A phenylalanine on one helix offered an aromatic surface in a site otherwise rich in charged side chains. It belonged to the target, an EthD family reductase from Chloroflexota, and the binder set against it was a nanobody of 124 residues. Nothing was measured at the bench: every structure and outcome here came from a structure prediction model.

Target sequence: MKLVALYKKPADPEAFEKRYFEGHAPLMEQVPGLQEMKITRFKRTLAGEGFYMMVEMDFGDKETFNAAMQSQEMAAAGKDVNEFAADILTLMIAK

Starting nanobody: QVQLQESGGGLVQAGGSLRLSCAASEHNEDVLAYGWFRQAPGKEREFVAAINEYTDATYYADSVKGRFTISRDNAKRTQYLQMSSLKPEDTAVYYCAARETLGPRFTEEVYAYWGQGTQVTVSS

This is the structural model for those sequences.
């Protein structure tokens, strides 16, 4: 099971990426059961609503995912992302 | 595509030191971490060290902790492996690698880009 974050284009992409990779990603790495974070940056939109960046956070099985979602570390990561990206973030669960 | 080029390999006596360098051909915004692997004759390639591109957090295999130090110079797009207190069992081809993911695993399959390797030989 994966946690998937989609980010719309931030007002300041350089500041967003600095905050994300220097501050936020280390908090996500502390979440128990996280196996991998895959980052995709989008070049251009061909149709529909455009997005800037997608992050896929792989937790493996459902039991590990559910425990991660209830962890204090996930709560801290969630609080952090809301401080800088709440208005551009769509957060989804994927199988 | 980033191209990685190792240098600094050679012959050194046991107890000696050597510094390996890995130069990246260009900046690649998709690269999130760099690492070093090594392969001794007849053995599988094994993880040695890694450094996060954004935080400079470092990680080491147990066999090299306290003896090896990974670092980087962002201005030169170069990372270094300082090897000290070298032992004959450190003899291997050393590979620089780069990955586009983060996570607790330091296995070959998570690394997208590889150098050609540089030989390190430690004599007794």
């Amino acid at each position: 099971m994966k946690l998937v974050a989609l980010y719309k284009k931030p007002a300041d992409p350089e500041a967003f990426e600095k905050r994300y990779f220097e501050g936020h990603a280390p908090l996500m790495e502390q979440v128990p059961g996280l196996q991998e974070m895959k980052i995709t940056r989008f070049k251009r939109t061909l149709a529909g609503e455009g997005f800037y960046m997608m992050v896929e956070m792989d937790f493996g099985d459902k039991e590990t995912f559910n425990a991660a979602m209830q962890s204090q570390e996930m709560a801290a990561a969630g609080k952090d992302v809301n401080e800088f990206a709440a208005d551009i973030l769509t957060l989804m669960i994927a199988k | 595509q980033v191209q990685l080029q190792e240098s600094g390999g050679g012959l050194v006596q046991a107890g000696g030191s050597l510094r390996l360098s890995c130069a990246a051909s260009e900046h690649n915004e998709d690269v999130l971490a760099y690492g070093w692997f090594r392969q001794a004759p007849g053995k599988e390639r094994e993880f040695v060290a890694a450094i996060n591109e954004y935080t400079d957090a470092t990680y080491y295999a147990d066999s090299v902790k306290g003896r090896f130090t990974i670092s980087r110079d962002n201005a030169k797009r170069t990372q270094y492996l300082q090897m000290s207190s070298l032992k004959p069992e450190d003899t291997a081809v050393y590979y620089c690698a780069a990955r586009e993911t983060l996570g607790p695993r330091f296995t070959e399959e998570v690394y997208a880009y590889w150098g050609q390797g540089t030989q390190v030989t430690v004599s007794s």

Residues are numbered sequentially along each chain, without an antibody numbering scheme.

All three of the nanobody's binding loops met the target. In CDR1, Leu32 lay against the target's Phe21 and Ile39, while the backbone of Glu29 hydrogen-bonded to the target's Arg41 and Asp30 formed a salt bridge with it. In CDR2, Tyr54 also leaned on Phe21. CDR3 ran along a target strand, with Thr101 against Glu36 and Lys38, Leu102 bonded backbone to backbone with Met37, and Pro104 against Gln35. This design served as the current lead at the outset.

## Trial 1: Position 104

Changing the binder's proline 104 to lysine gave a poorer predicted binder. The proline had rested against the target's Gln35, whereas the lysine variant could not be placed with confidence. Proline restricts the backbone, so a flexible lysine may have loosened CDR3.

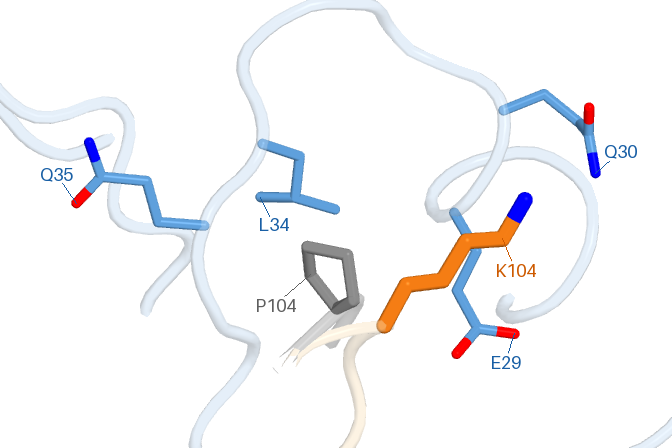
Proline 104 to lysine near the target's Glu29, Gln30, Leu34 and Gln35, with the old side chain gray, the new one orange and target residues blue. Dashes in these pictures mark polar contacts in a single prediction; a bond that most other predictions lack is treated as absent in the text.

## Trial 2: Position 29

With the binder's glutamate 29 changed to proline, predicted affinity was higher. The glutamate had lain against the target's Arg41 and hydrogen-bonded to it through the backbone. Proline kept only the hydrogen bond, so the acidic side chain appeared dispensable, and the ring may have steadied CDR1. This variant became the current lead.

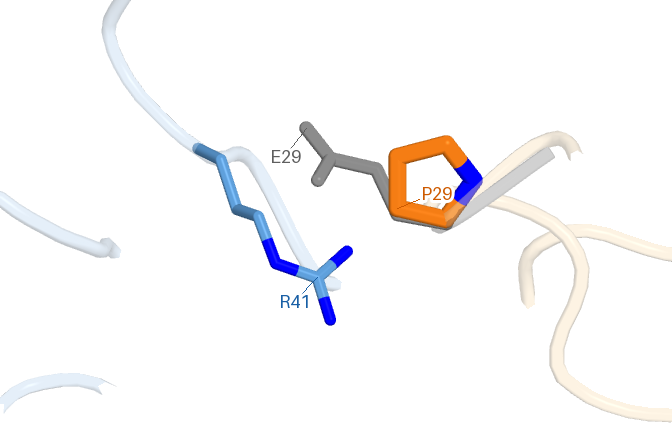
Glutamate 29 to proline beside the target's Arg41.

## Trial 3: Position 102

The change of leucine 102 to tyrosine in CDR3 was strongly disfavored by the calculation. Leucine had touched the target's Glu29 while pairing its backbone with Met37; with tyrosine, no reliable arrangement emerged. A larger, stiffer side chain may not have fitted where the two backbones came so close.

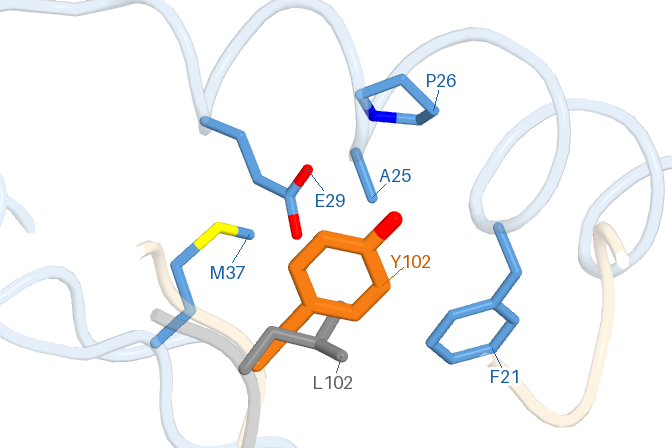
Leucine 102 to tyrosine among the target's Phe21, Ala25, Pro26, Glu29 and Met37.

## Trial 4: Positions 32 and 105

Changing the binder's leucine 32 to tryptophan and arginine 105 to leucine ranked far lower. Leu32 had sat against the target's Phe21 and Ile39, and Arg105 had grazed Gln35 and Glu36. The new complex was too uncertain to interpret. Tryptophan may have been too bulky, but losing a positive charge near Glu36 could also have mattered.

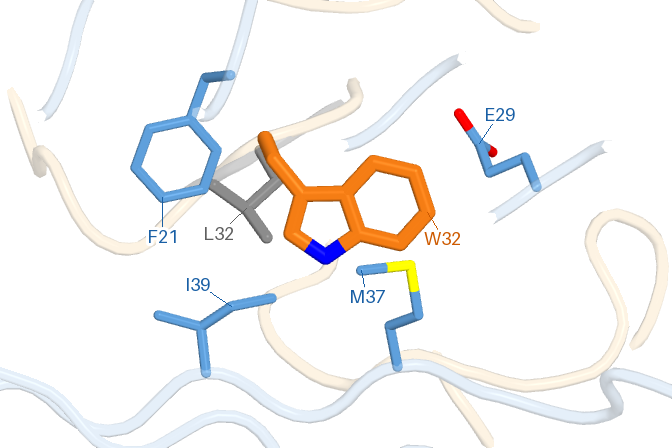
Leucine 32 to tryptophan, laid onto the earlier design's pose, with the target's Phe21, Glu29, Met37 and Ile39.

## Trial 5: Position 104

Proline 104 to asparagine made the nanobody a much poorer predicted binder. The contact with the target's Gln35 gave way to an uncertain placement. Since both a long, charged residue and a short, neutral one had fared worse, the likely common cause was loss of the proline ring.

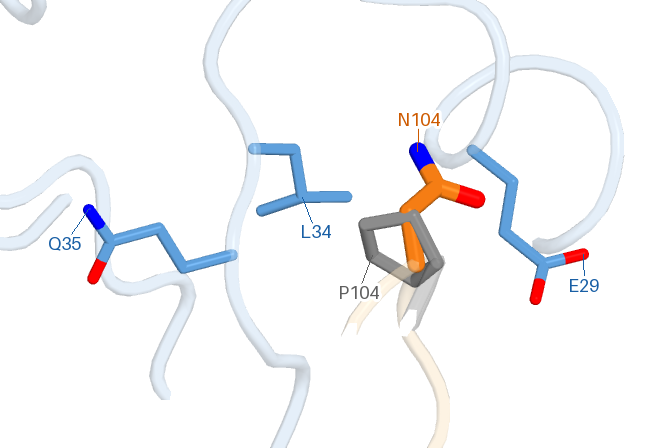
Proline 104 to asparagine near the target's Glu29, Leu34 and Gln35.

## Trial 6: Positions 105 and 110

Two CDR3 changes, arginine 105 to histidine and valine 110 to tyrosine, were together computed to be highly unfavorable. Both original residues had brushed the target's Glu36, and Arg105 also Gln35. The model found no convincing fit for the variant. Reduced positive charge or added bulk could have been responsible, though such light contacts explained little.

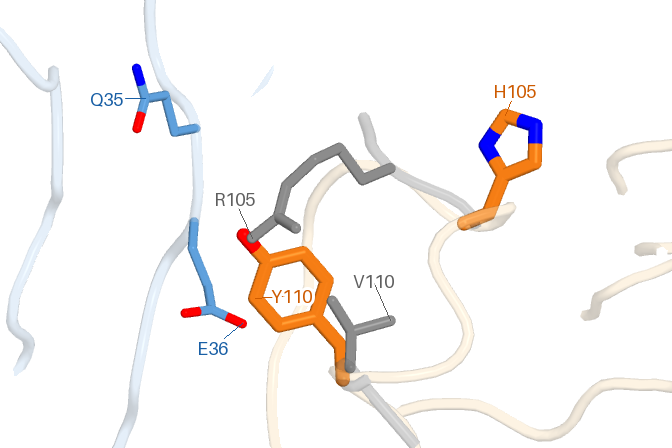
Valine 110 to tyrosine and arginine 105 to histidine, laid onto the earlier design's pose, with the target's Gln35 and Glu36.

## Trial 7: Positions 54 and 55

Predicted affinity was far lower after tyrosine 54 to leucine and threonine 55 to methionine in CDR2. In the current lead, Tyr54 lay against the target's Phe21 and hydrogen-bonded to Arg41, while Thr55 touched Glu22. The variant's position was unresolved. Leucine lacks tyrosine's ring and hydroxyl, but its effect could not be separated from methionine's.

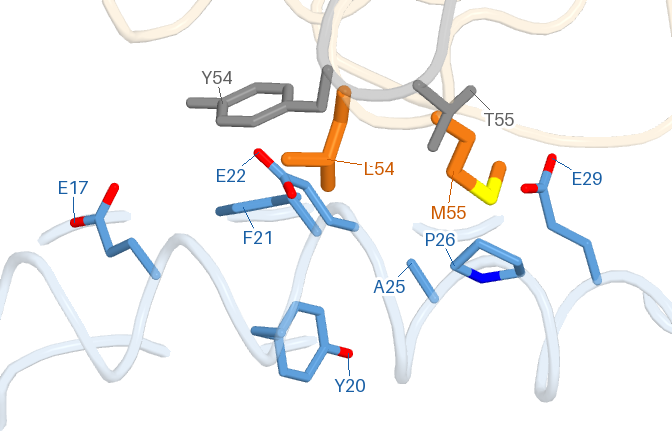
Tyrosine 54 to leucine and threonine 55 to methionine, laid onto the earlier design's pose, near the target's Glu17, Phe21 and Glu22.

## Trial 8: Position 54

On its own, the binder's tyrosine 54 to methionine ranked far lower. No trustworthy model replaced the contacts with the target's Phe21 and Arg41. Methionine, like leucine, is hydrophobic but not aromatic and hydrogen-bonds poorly, which suggested that tyrosine was valuable for serving both neighbors at once.

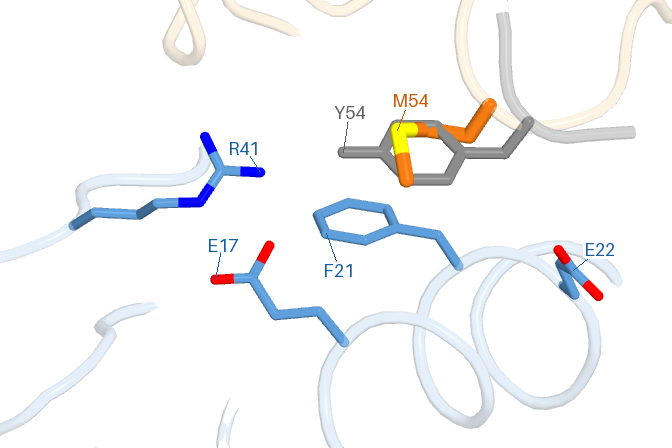
Tyrosine 54 to methionine among the target's Glu17, Phe21, Glu22 and Arg41.

## Trial 9: Positions 102 and 103

The calculation strongly disfavored leucine 102 to tryptophan combined with glycine 103 to leucine. The binder's Leu102 had paired with the target's Met37, and Gly103 had skimmed Glu29 and Gln35. With both enlarged, the nanobody had no well-defined placement. Crowding seemed plausible, as with tyrosine at 102, though either change could have caused it.

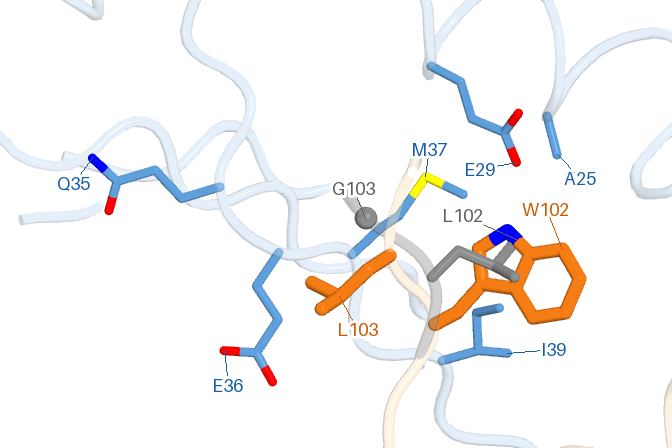
Leucine 102 to tryptophan and glycine 103 to leucine, near the target's Glu29, Gln35, Glu36, Met37 and Ile39.

## Trial 10: Position 103

Changing the binder's glycine 103 to alanine produced a much poorer predicted binder. Glycine had made only faint contact with the target's Glu29 and Gln35, yet one added methyl group left the complex uncertain. The loop may have needed either the space or a backbone angle that glycine adopts most easily.

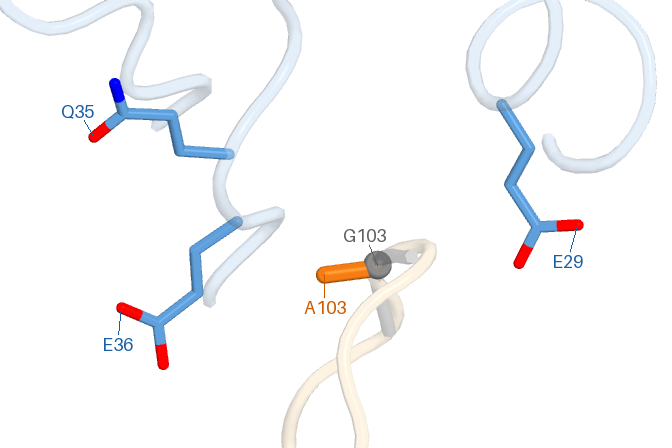
Glycine 103 to alanine near the target's Glu29, Gln35 and Glu36.

## Trial 11: Positions 29 and 55

The binder's proline 29 to leucine, with threonine 55 to serine, was computed to be very unfavorable. Pro29 had bonded through its backbone to the target's Arg41, and Thr55 had rested on Glu22; neither contact could be assessed in the poorly defined variant. Lost rigidity in CDR1 or a lost methyl group in CDR2 might have contributed.

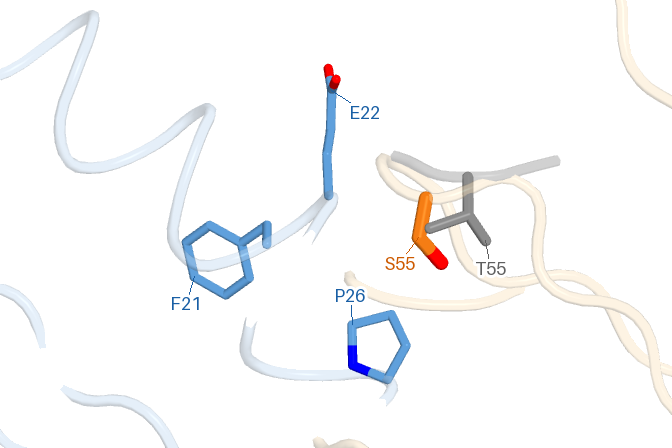
Threonine 55 to serine near the target's Phe21, Glu22 and Pro26.

## Trial 12: Position 57

Alanine 57 to arginine in CDR2 was favored by the calculation. Alanine had made no consistent contact, and arginine only just reached the target's Gln30. Positive charge might have suited this glutamate-rich face, but the contacts did not explain the gain. Arg57 joined Pro29 in the current lead.

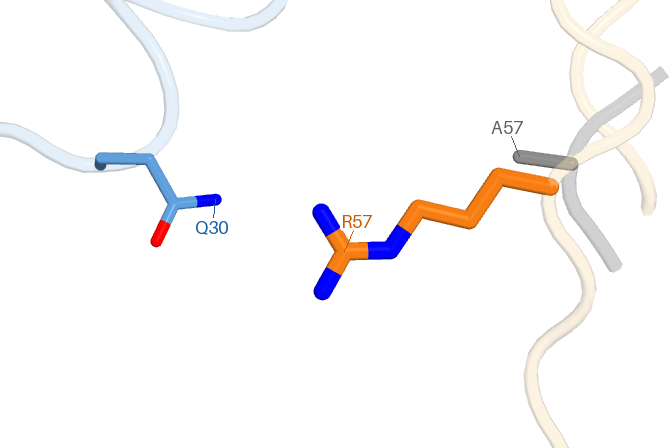
Alanine 57 to arginine near the target's Gln30.

## Trial 13: Position 32

When the binder's leucine 32 was changed to valine, predicted affinity was much lower. Leucine had spanned the target's Phe21 and Ile39, whereas the valine variant found no dependable fit. The shorter side chain probably fell short of this hydrophobic patch.

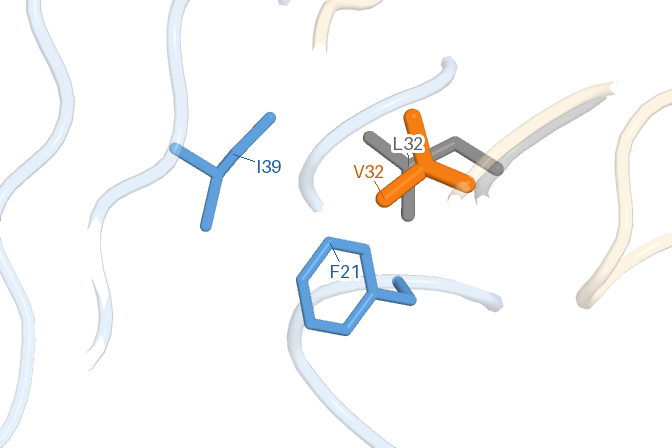
Leucine 32 to valine beside the target's Phe21 and Ile39.

## Trial 14: Positions 29 and 57

A variant carrying proline 29 to threonine and arginine 57 to leucine ranked far lower. The binder's backbone bond to the target's Arg41 and its slight touch on Gln30 gave way to an uncertain complex. Replacing Pro29 had again accompanied a large decline, consistent with a role in loop shape, but again alongside a second change.

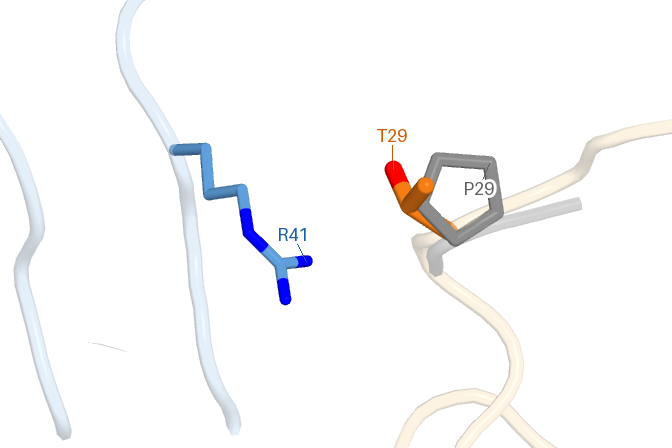
Proline 29 to threonine beside the target's Arg41.

## Trial 15: Positions 33 and 110

Together, alanine 33 to glycine and valine 110 to arginine gave a better predicted binder. The binder's residue 33 made no lasting contact in either form. Where valine had only brushed the target's Glu36, Arg110 lay against it and formed a salt bridge. Elsewhere, the binder's Arg99 gained a salt bridge to Glu36, and Leu102 settled against the target's Phe21 and Met37.

Charge pairing was an appealing explanation, although Gly33 might have helped the loops adjust. Both changes entered the current lead.

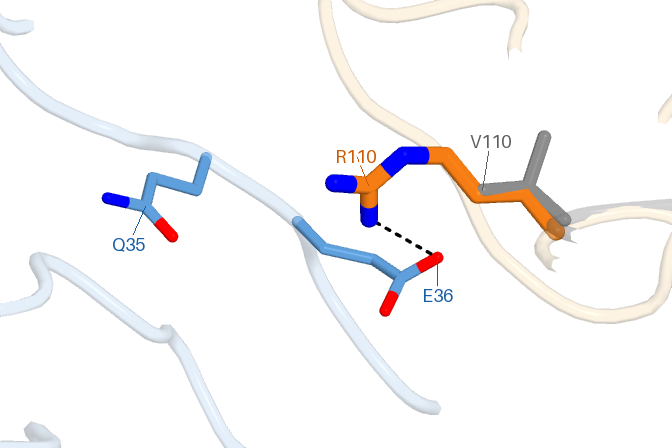
Valine 110 to arginine near the target's Gln35 and Glu36.

## Trial 16: Positions 31 and 32

In CDR1, valine 31 to isoleucine with leucine 32 to phenylalanine ranked higher. Neither residue at 31 held a steady target contact, while Phe32 kept leucine's partners, the target's Phe21 and Ile39. A phenyl ring may have filled a space too large for valine and too small for tryptophan, although an indirect effect of Ile31 remained possible. The current lead took on both changes.

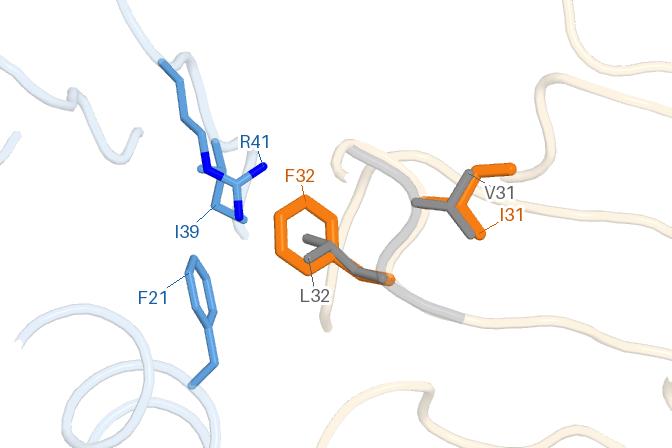
Leucine 32 to phenylalanine and valine 31 to isoleucine, with the target's Phe21, Ile39 and Arg41.

## Trial 17: Position 103

The binder's glycine 103 to arginine was strongly disfavored by the calculation. By now the glycine's backbone hydrogen-bonded to the target's Glu29. Arginine could in principle have paired with that acid, but the variant lacked a credible placement. As with alanine, the position seemed to leave no allowance for a side chain.

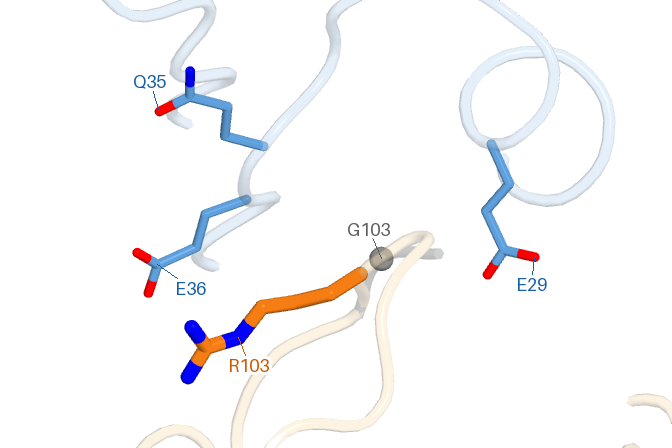
Glycine 103 to arginine near the target's Glu29, Gln35 and Glu36.

## Trial 18: Position 57

Returning the binder's arginine 57 to alanine left predicted affinity about the same. Neither residue kept steady contact with the target, so the arginine's earlier advantage apparently did not persist in this background. The current lead retained Arg57.

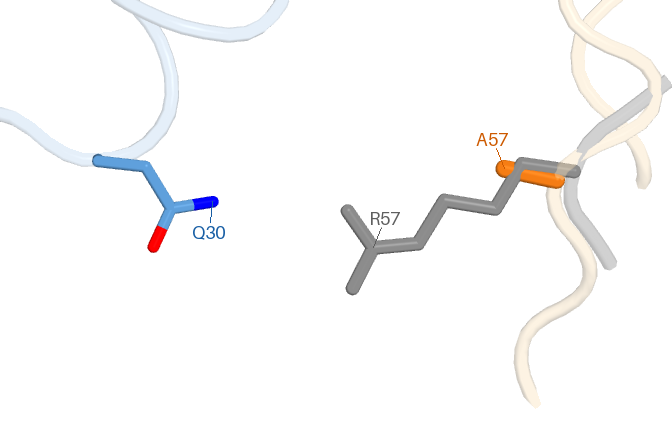
Arginine 57 to alanine near the target's Gln30.

## What the target wanted

The best design overall came from trial 16 and carried Pro29, Ile31, Phe32, Gly33, Arg57 and Arg110. It was a far better predicted binder than the start, with a confidently modelled interface.

Final nanobody: QVQLQESGGGLVQAGGSLRLSCAASEHNPDIFGYGWFRQAPGKEREFVAAINEYTDRTYYADSVKGRFTISRDNAKRTQYLQMSSLKPEDTAVYYCAARETLGPRFTEERYAYWGQGTQVTVSS

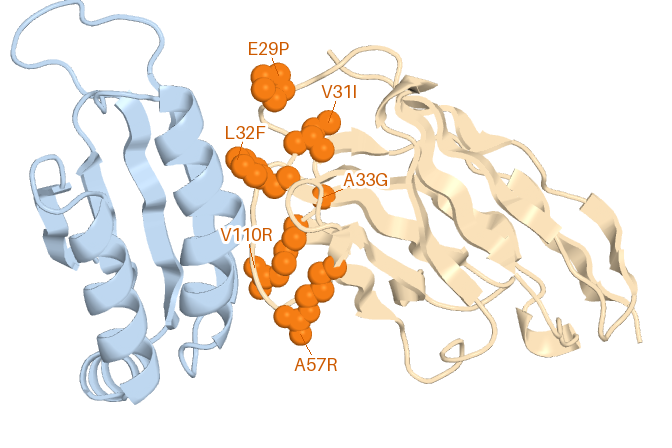
The whole final complex, with the target pale blue, the binder pale orange and side chains that differ from the start as orange spheres.

The predictions favored closely fitted hydrophobic side chains around the target's Phe21 and Ile39. The binder's Phe32 and Leu102 touched both, and Tyr54 lay against Phe21 and Glu22.

Around that patch, they favored complementary polar groups. The target's Arg41 took a salt bridge from the binder's Asp30 and hydrogen bonds from Tyr54 and the Pro29 backbone. The target's Glu36 was met by the binder's Arg99 and Arg110 and a hydrogen bond from Thr101. Asp30, Arg99 and Thr101 were never varied, so their importance was inferred from contacts alone.

The calculations also favored keeping the binder's Leu102, Gly103 and Pro104, which held CDR3 against the target's Met37, Glu29 and Leu34 respectively. They argued against large aromatics at 102, a side chain at 103, losing the proline at 104, a nonaromatic residue at 54 and a short side chain at 32. Tryptophan at 32 and replacements for Pro29, Thr55 or Arg105 also fared poorly, but were only tested alongside other changes.